The surface this binder covered on its target, an Asp23 family protein from Peptostreptococcaceae, consisted of a β-strand near the C-terminus, a neighboring helix and the loops adjoining them.

Target sequence: MINTDLGEVKISREVINTIVRLAMSELDSVSNIPKDATKKIHTKLPKVEIENNEVKVNVYVSFYYGTEIKKEVEKLQENIKNSIETMVELKVSAVNVYVYDIMPKEEN

The starting design, a 79-residue minibinder: MVIKRIKQGEKDGLLMVTVEFERGDSISAYAEPTDVEENLKRLFNILNLSDLLSIILENIDGTLTRWRYEDGEWYPSPA

This is the structural model for those sequences.
């Protein structure tokens, strides 16, 4: 492919995916449980869409019960947006969070 | 964040509730498709919608149902 991009950096989905994964790892409330027991949803990597210099990110997460999910999702959405906009200078139009499982945190 | 709408949906055979925000972001959560009313209530609680006390849910067919949260319980009514 002949690349005719004249920008300072050509932004790849892989770079943005890395930024998103790092932002997700900063939250202890996010469970690393693999796919749920019903239907598989492929959620290991975020789905990133780039159009007109705007970024839309779709992330798939699970949380533990007892997590203030609204608050934690807001933190995740803000962290992802800020990280992308700071590091790659693109506007983030949406961060859609798909909570595919809510897991009990075993205490006993 | 300002909520734009709350939708019932389905994905991979699971019941889904999506909260869409005016900013364009969304949150979705899933539950088993059986006992839909009870599982909707579970999803509303998981998504902390009880803080709003009253919501309008867009059903799969596009119709609207009002849900009110009173004394720890969710009650539906036609919107």
């Amino acid at each position: 492919m002949i690349n005719t991009d004249l920008g300072e950096v050509k932004i790849s989905r892989e770079v943005i995916n890395t930024i998103v994964r790092l932002a997700m790892s900063e939250l202890d409330s996010v469970s690393n449980i693999p796919k749920d027991a019903t239907k598989k949803i492929h959620t290991k990597l975020p789905k990133v869409e780039i159009e007109n210099n705007e970024v839309k990110v779709n992330v798939y997460v699970s949380f533990y019960y007892g997590t203030e999910i609204k608050k934690e999702v807001e933190k995740l959405q803000e962290n992802i947006k800020n990280s992308i906009e700071t590091m790659v200078e693109l506007k983030v139009s949406a961060v859609n969070v798909y909570v595919y499982d809510i897991m009990p945190k075993e205490e006993n | 964040m300002v909520i734009k709408r709350i939708k019932q949906g389905e994905k991979d055979g699971l019941l889904m509730v999506t909260v869409e925000f005016e900013r364009g972001d969304s949150i979705s959560a899933y539950a088993e498709p059986t006992d839909v009313e009870e599982n909707l209530k579970r999803l509303f609680n998981i998504l902390n919608l009880s803080d709003l006390l009253s919501i309008i849910l867009e059903n799969i067919d596009g119709t609207l149902t009002r849900w009110r949260y009173e004394d720890g319980e969710w009650y539906p009514s036609p919107a």

All effects on binding described here, like the structures themselves, came from computational prediction and were not measured at the bench. Each mutant was made from the best design so far and compared with it, and every substitution was in the binder. The starting design could not be placed on the target with confidence, so its residues had no dependable contacts.

The first mutant carried D12T, which exchanged an acidic loop residue with no known target partner for a small, neutral one. It ranked about level with the start and was not kept. Its placement remained uncertain, leaving no contacts to interpret.

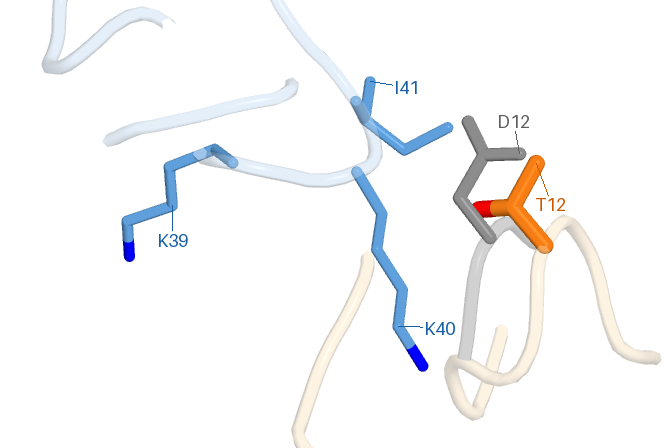
Binder D12T with target K39, K40 and I41, showing the old side chain in gray, the new one in orange and the target's residues in blue. Throughout, dashed lines are the polar contacts of just the one model drawn; the discussion ignores those that don't recur across predictions.

E32L and R42H together replaced a loop glutamate with leucine and an arginine in the binder's first helix with histidine. Neither original residue had an established contact. The pair came out behind in the prediction. No reliable arrangement emerged, and the loss could not be assigned to either substitution.

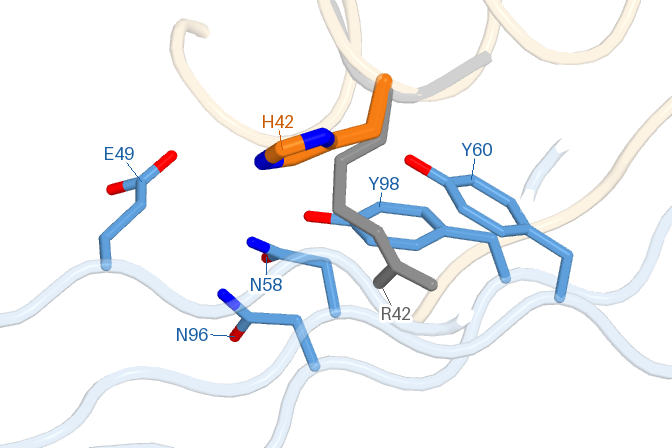
Binder R42H, with the old binder overlaid on the new pose, beside target E49, N58, Y60, N96 and Y98.

G24Y put a large aromatic side chain into the binder's third strand, where the glycine had no assignable partner. This was computed to be unfavorable, and the complex stayed poorly defined. Glycine tolerates backbone angles that other residues do not, so the cost may have arisen within the binder's own fold.

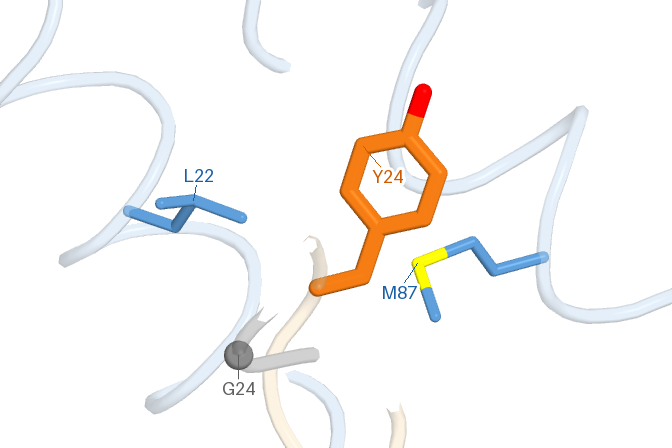
Binder G24Y, with the old binder overlaid on the new pose, beside target L22 and M87.

Farther along that strand, A29R swapped a small alanine, also without defined contacts, for a long, positively charged residue. The mutant ranked lower than the start. With no trustworthy model of the complex, the reason stayed open.

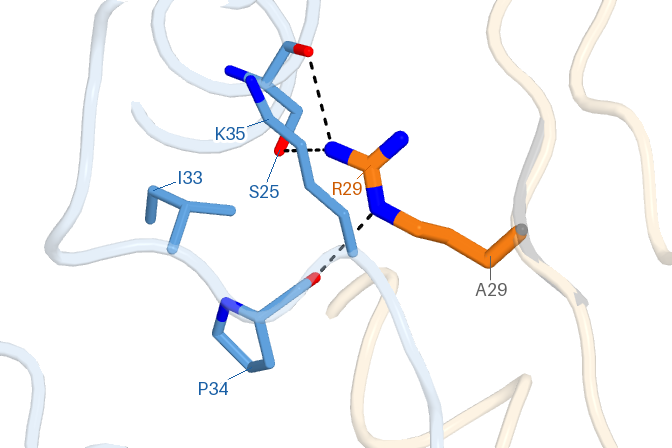
Binder A29R, with the old binder overlaid on the new pose, beside target S25, I33, P34 and K35.

G24S gave the third-strand glycine, still with no known partner, a small polar side chain. It came out behind in the prediction and found no convincing position on the target. Since serine and tyrosine both lost ground, backbone freedom seemed a likelier explanation than bulk alone.

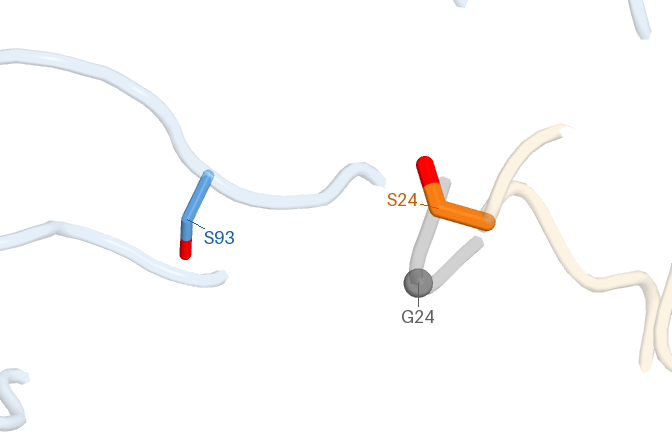
Binder G24S with target S93.

S28F replaced a third-strand serine of unknown contacts with phenylalanine. The ranking hardly moved, and the substitution was dropped. The binder still lacked a dependable position, so the ring's role could not be read.

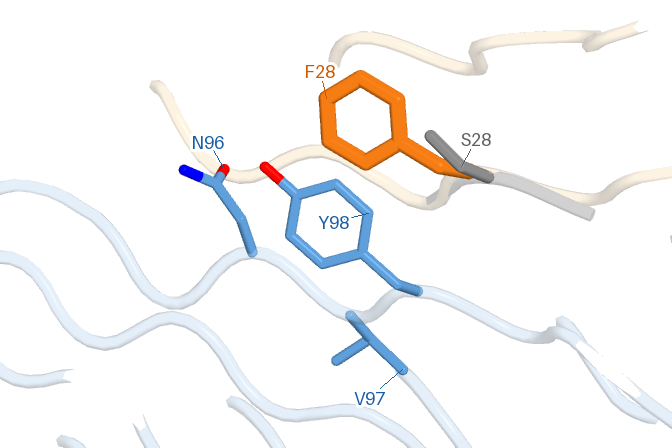
Binder S28F with target N96, V97 and Y98.

D25K reversed the charge of an aspartate in the same strand, whose contacts were likewise undefined. The mutant was predicted to bind more weakly, and the start remained the best design so far. The placement was too uncertain to show why lysine did worse.

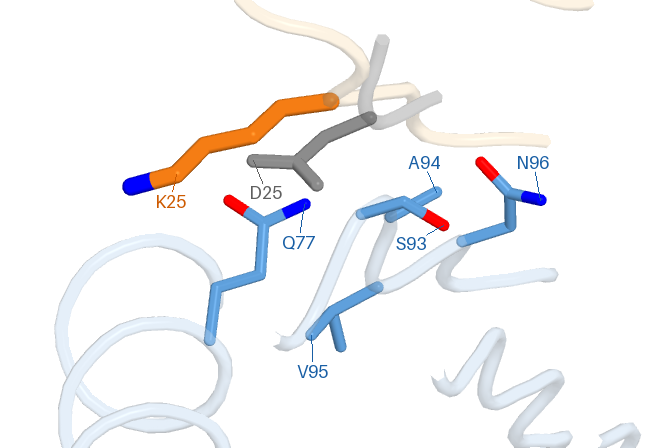
Binder D25K with target Q77, S93, A94, V95 and N96.

S26T and Y30F added a methyl group to one third-strand residue and removed a hydroxyl from another, neither of which had identifiable partners. This mutant came out ahead in the prediction, and both substitutions were carried forward. The binder now took a well-defined position, with its third strand paired to the target's strand. Binder T26 lay against target N96 and hydrogen-bonded to it, while its backbone bonded to target Q77, N96 and the main chain of V97. Binder F30 nestled against target Y98, V99 and Y100 and made a main-chain hydrogen bond with V99. The β-branched threonine may have steadied the strand, and phenylalanine may have been easier to bury than tyrosine, but neither was tested alone.

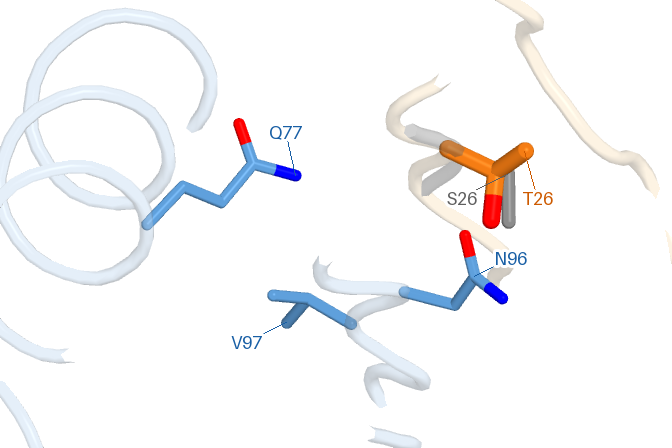
Binder S26T with target Q77, N96 and V97.

F21Y added a hydroxyl to a ring in the binder's second strand that had no consistent contact with the target. The mutant ranked higher and became the best design so far. Y21 formed a hydrogen bond with E74 on the target's helix. The gain probably came from offering that carboxylate a donor while preserving the ring's packing within the binder.

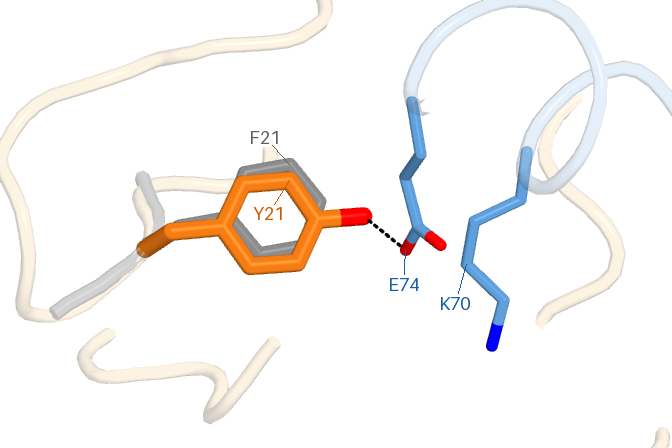
Binder F21Y with target K70 and E74.

T26Q put a longer side chain in place of the threonine that touched and hydrogen-bonded to target N96, with backbone bonds to Q77, N96 and V97. It was computed to be unfavorable. Glutamine retained the backbone bonds and still leaned on N96, but the side-chain hydrogen bond disappeared, as did the contact between binder I27 and target K70. A short, branched side chain apparently held its polar group in a better place than a flexible one could.

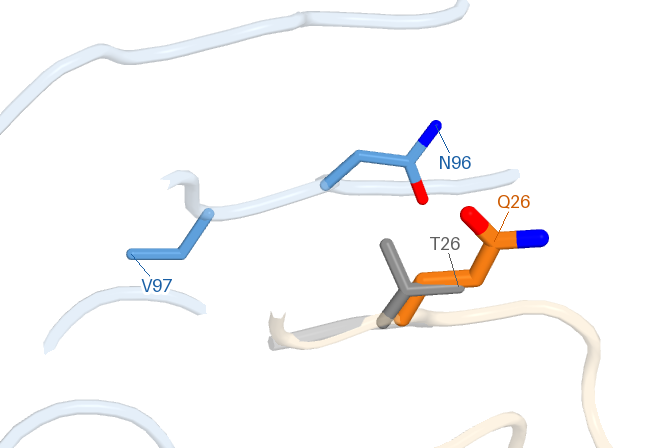
Binder T26Q with target N96 and V97.

N48E introduced a negative charge at a loop asparagine that hydrogen-bonded to the backbone of target I69 and K70. Predicted binding was essentially unchanged, so asparagine stayed. Glutamate kept those bonds and also rested against K70, but binder Y21 lost its bond to target E74 and binder I27 no longer met K70. The gain and the losses may have canceled.

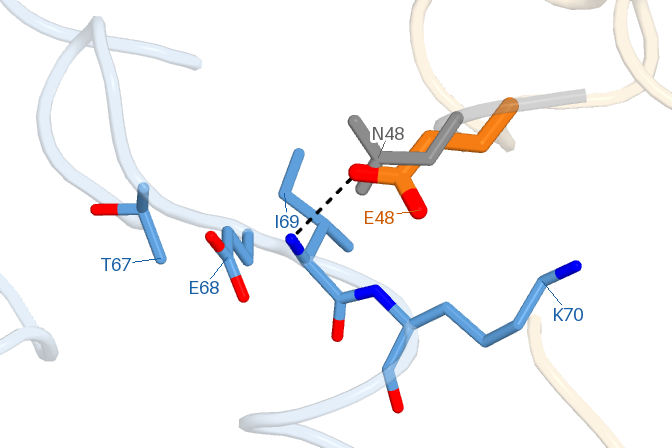
Binder N48E with target T67, E68, I69 and K70.

D25Q and F30L altered both ends of the paired stretch. Binder D25 had sat against target Q77 and hydrogen-bonded to the V95 backbone, while F30 had covered target Y98, V99 and Y100. The mutant ranked far lower and could no longer be placed reliably. Leucine may have been a poor stand-in for a flat ring beside the tyrosines, or glutamine may have missed the aspartate's hydrogen bond; the two effects could not be separated.

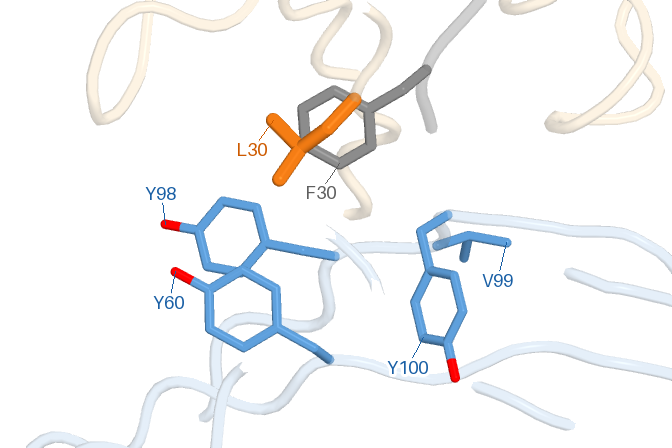
Binder F30L with target Y60, Y98, V99 and Y100.

I27H exchanged the third-strand isoleucine, which rested on K70 and V73 of the target's helix, for histidine. The result was predicted to bind much more weakly, and no clear interface remained. Valine and the hydrocarbon stem of lysine make a greasy surface, where a polar imidazole would probably give up its water without finding new partners.

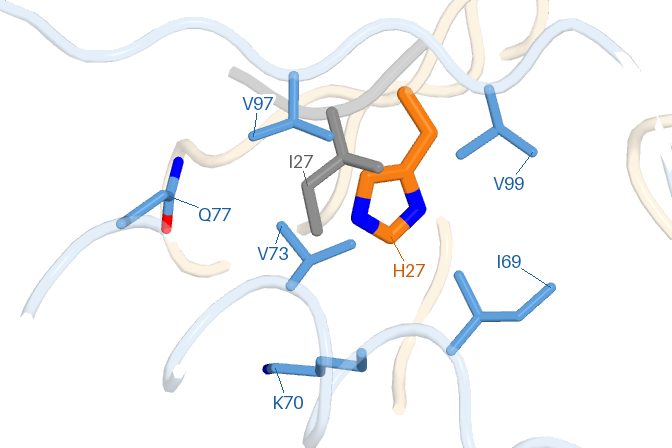
Binder I27H with target I69, K70, V73, Q77, V97 and V99.

D25L replaced the aspartate that met target Q77 and the V95 backbone with a nonpolar residue of similar shape. It came out far behind in the prediction, and the binder's position became uncertain. Leucine's side chain cannot hydrogen-bond, which suggested that this site needed aspartate's polar chemistry as well as its outline.

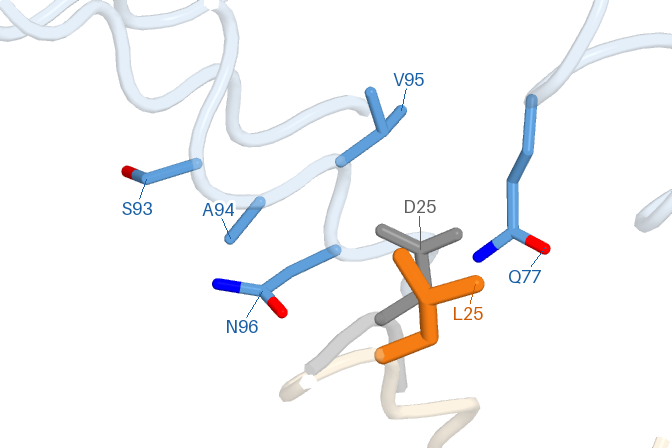
Binder D25L with target Q77, S93, A94, V95 and N96.

With D25F, an aromatic ring took the place of the same aspartate beside target Q77 and V95. This was computed to be strongly unfavorable, again without a credible complex. Extra hydrophobic surface evidently did not make up for the carboxylate. Every mutant lacking D25 had ranked lower, consistent with a need for a short, acidic hydrogen-bond acceptor there.

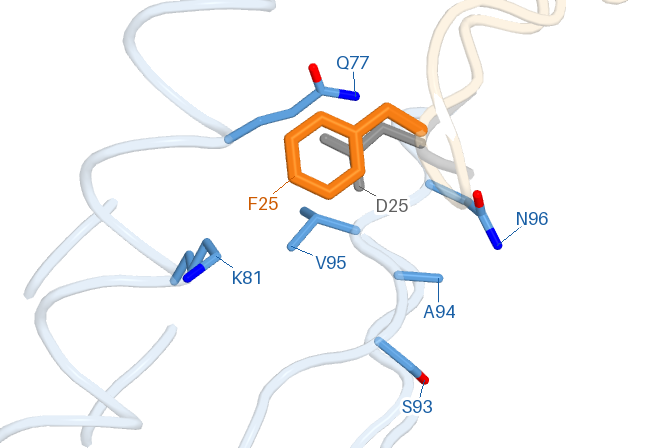
Binder D25F with target Q77, K81, S93, A94, V95 and N96.

G9S added a small side chain in the binder's first strand, where glycine had no persistent target contact. The mutant finished roughly even with the best design so far and was not retained. Serine did not engage the target either, and a new contact between binder M16 and target Y98 brought no evident benefit.

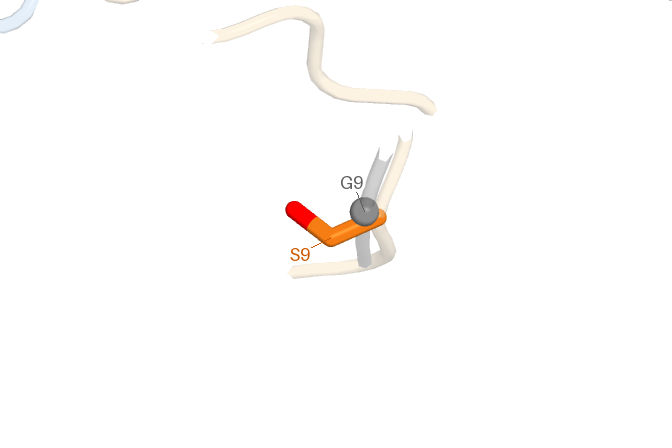
Binder G9S, with no target residue near enough to be drawn.

M1P changed the binder's N-terminal methionine, which lay against target E74, to proline. The mutant was predicted to bind more tightly and was carried forward. Proline kept the E74 contact, and binder N48 now also pressed against target K70. A more rigid terminus may have helped the binder settle along the helix, though the contacts explained this only in part.

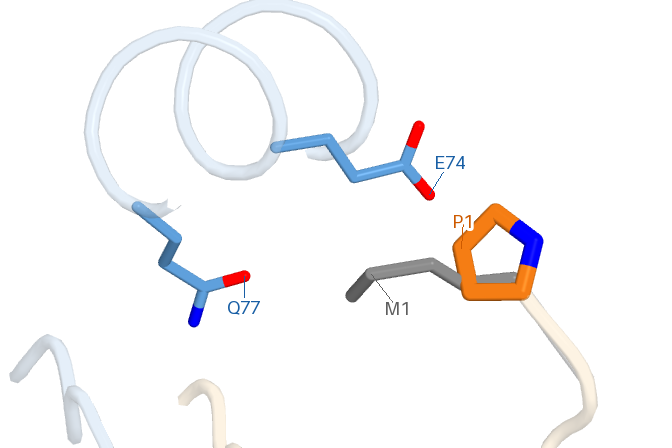
Binder M1P with target E74 and Q77.

R42L removed a positive charge from the binder's first helix, at a position with no regular target partner. It made no appreciable difference to the ranking, and arginine was kept. Leucine also stayed out of the interface, although binder N48 picked up a contact with target E68. Position 42 seemed to contribute little directly.

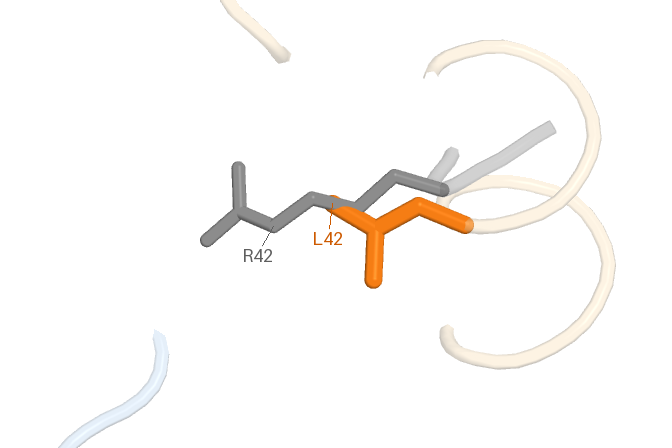
Binder R42L, with no target residue near enough to be drawn.

The best design overall combined M1P, F21Y, S26T and Y30F. It ranked far higher than the start and had a confidently predicted interface.

Final sequence: PVIKRIKQGEKDGLLMVTVEYERGDTISAFAEPTDVEENLKRLFNILNLSDLLSIILENIDGTLTRWRYEDGEWYPSPA

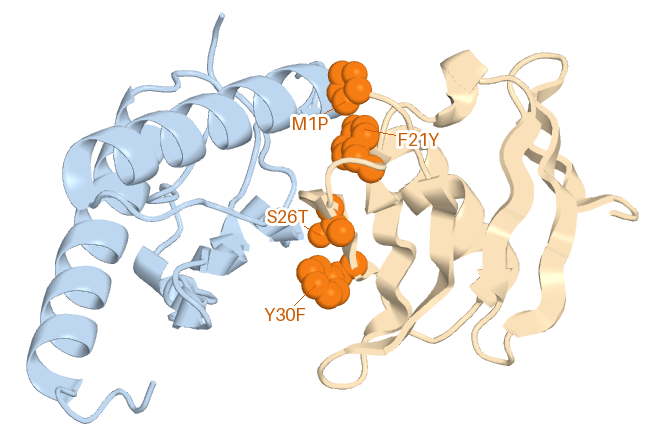
The whole final complex, with the target in pale blue, the binder in pale orange and the side chains that differ from the start as orange spheres.

Against this target, the predictions favored a binder strand running alongside target residues V95 to V99, held by main-chain hydrogen bonds from binder T26 and S28. On that strand they preferred aspartate at 25 for target Q77 and the V95 backbone, threonine at 26 for N96, a hydrophobic isoleucine at 27 for K70 and V73, and phenylalanine at 30 for Y98 to Y100, although position 30 was only ever changed together with another.

Around that core, the favored design met target E74 with a tyrosine hydroxyl from binder position 21 and a proline at position 1. Binder I46 supplied a nonpolar contact to target I102, and binder position 48 bonded to the backbone of target I69 and K70, with asparagine and glutamate faring about equally. The predictions argued against hydrophobic or positive residues at binder position 25, a long flexible side chain at 26, a polar ring at 27 and, on the less certain evidence of poorly placed models, replacing the glycine at 24.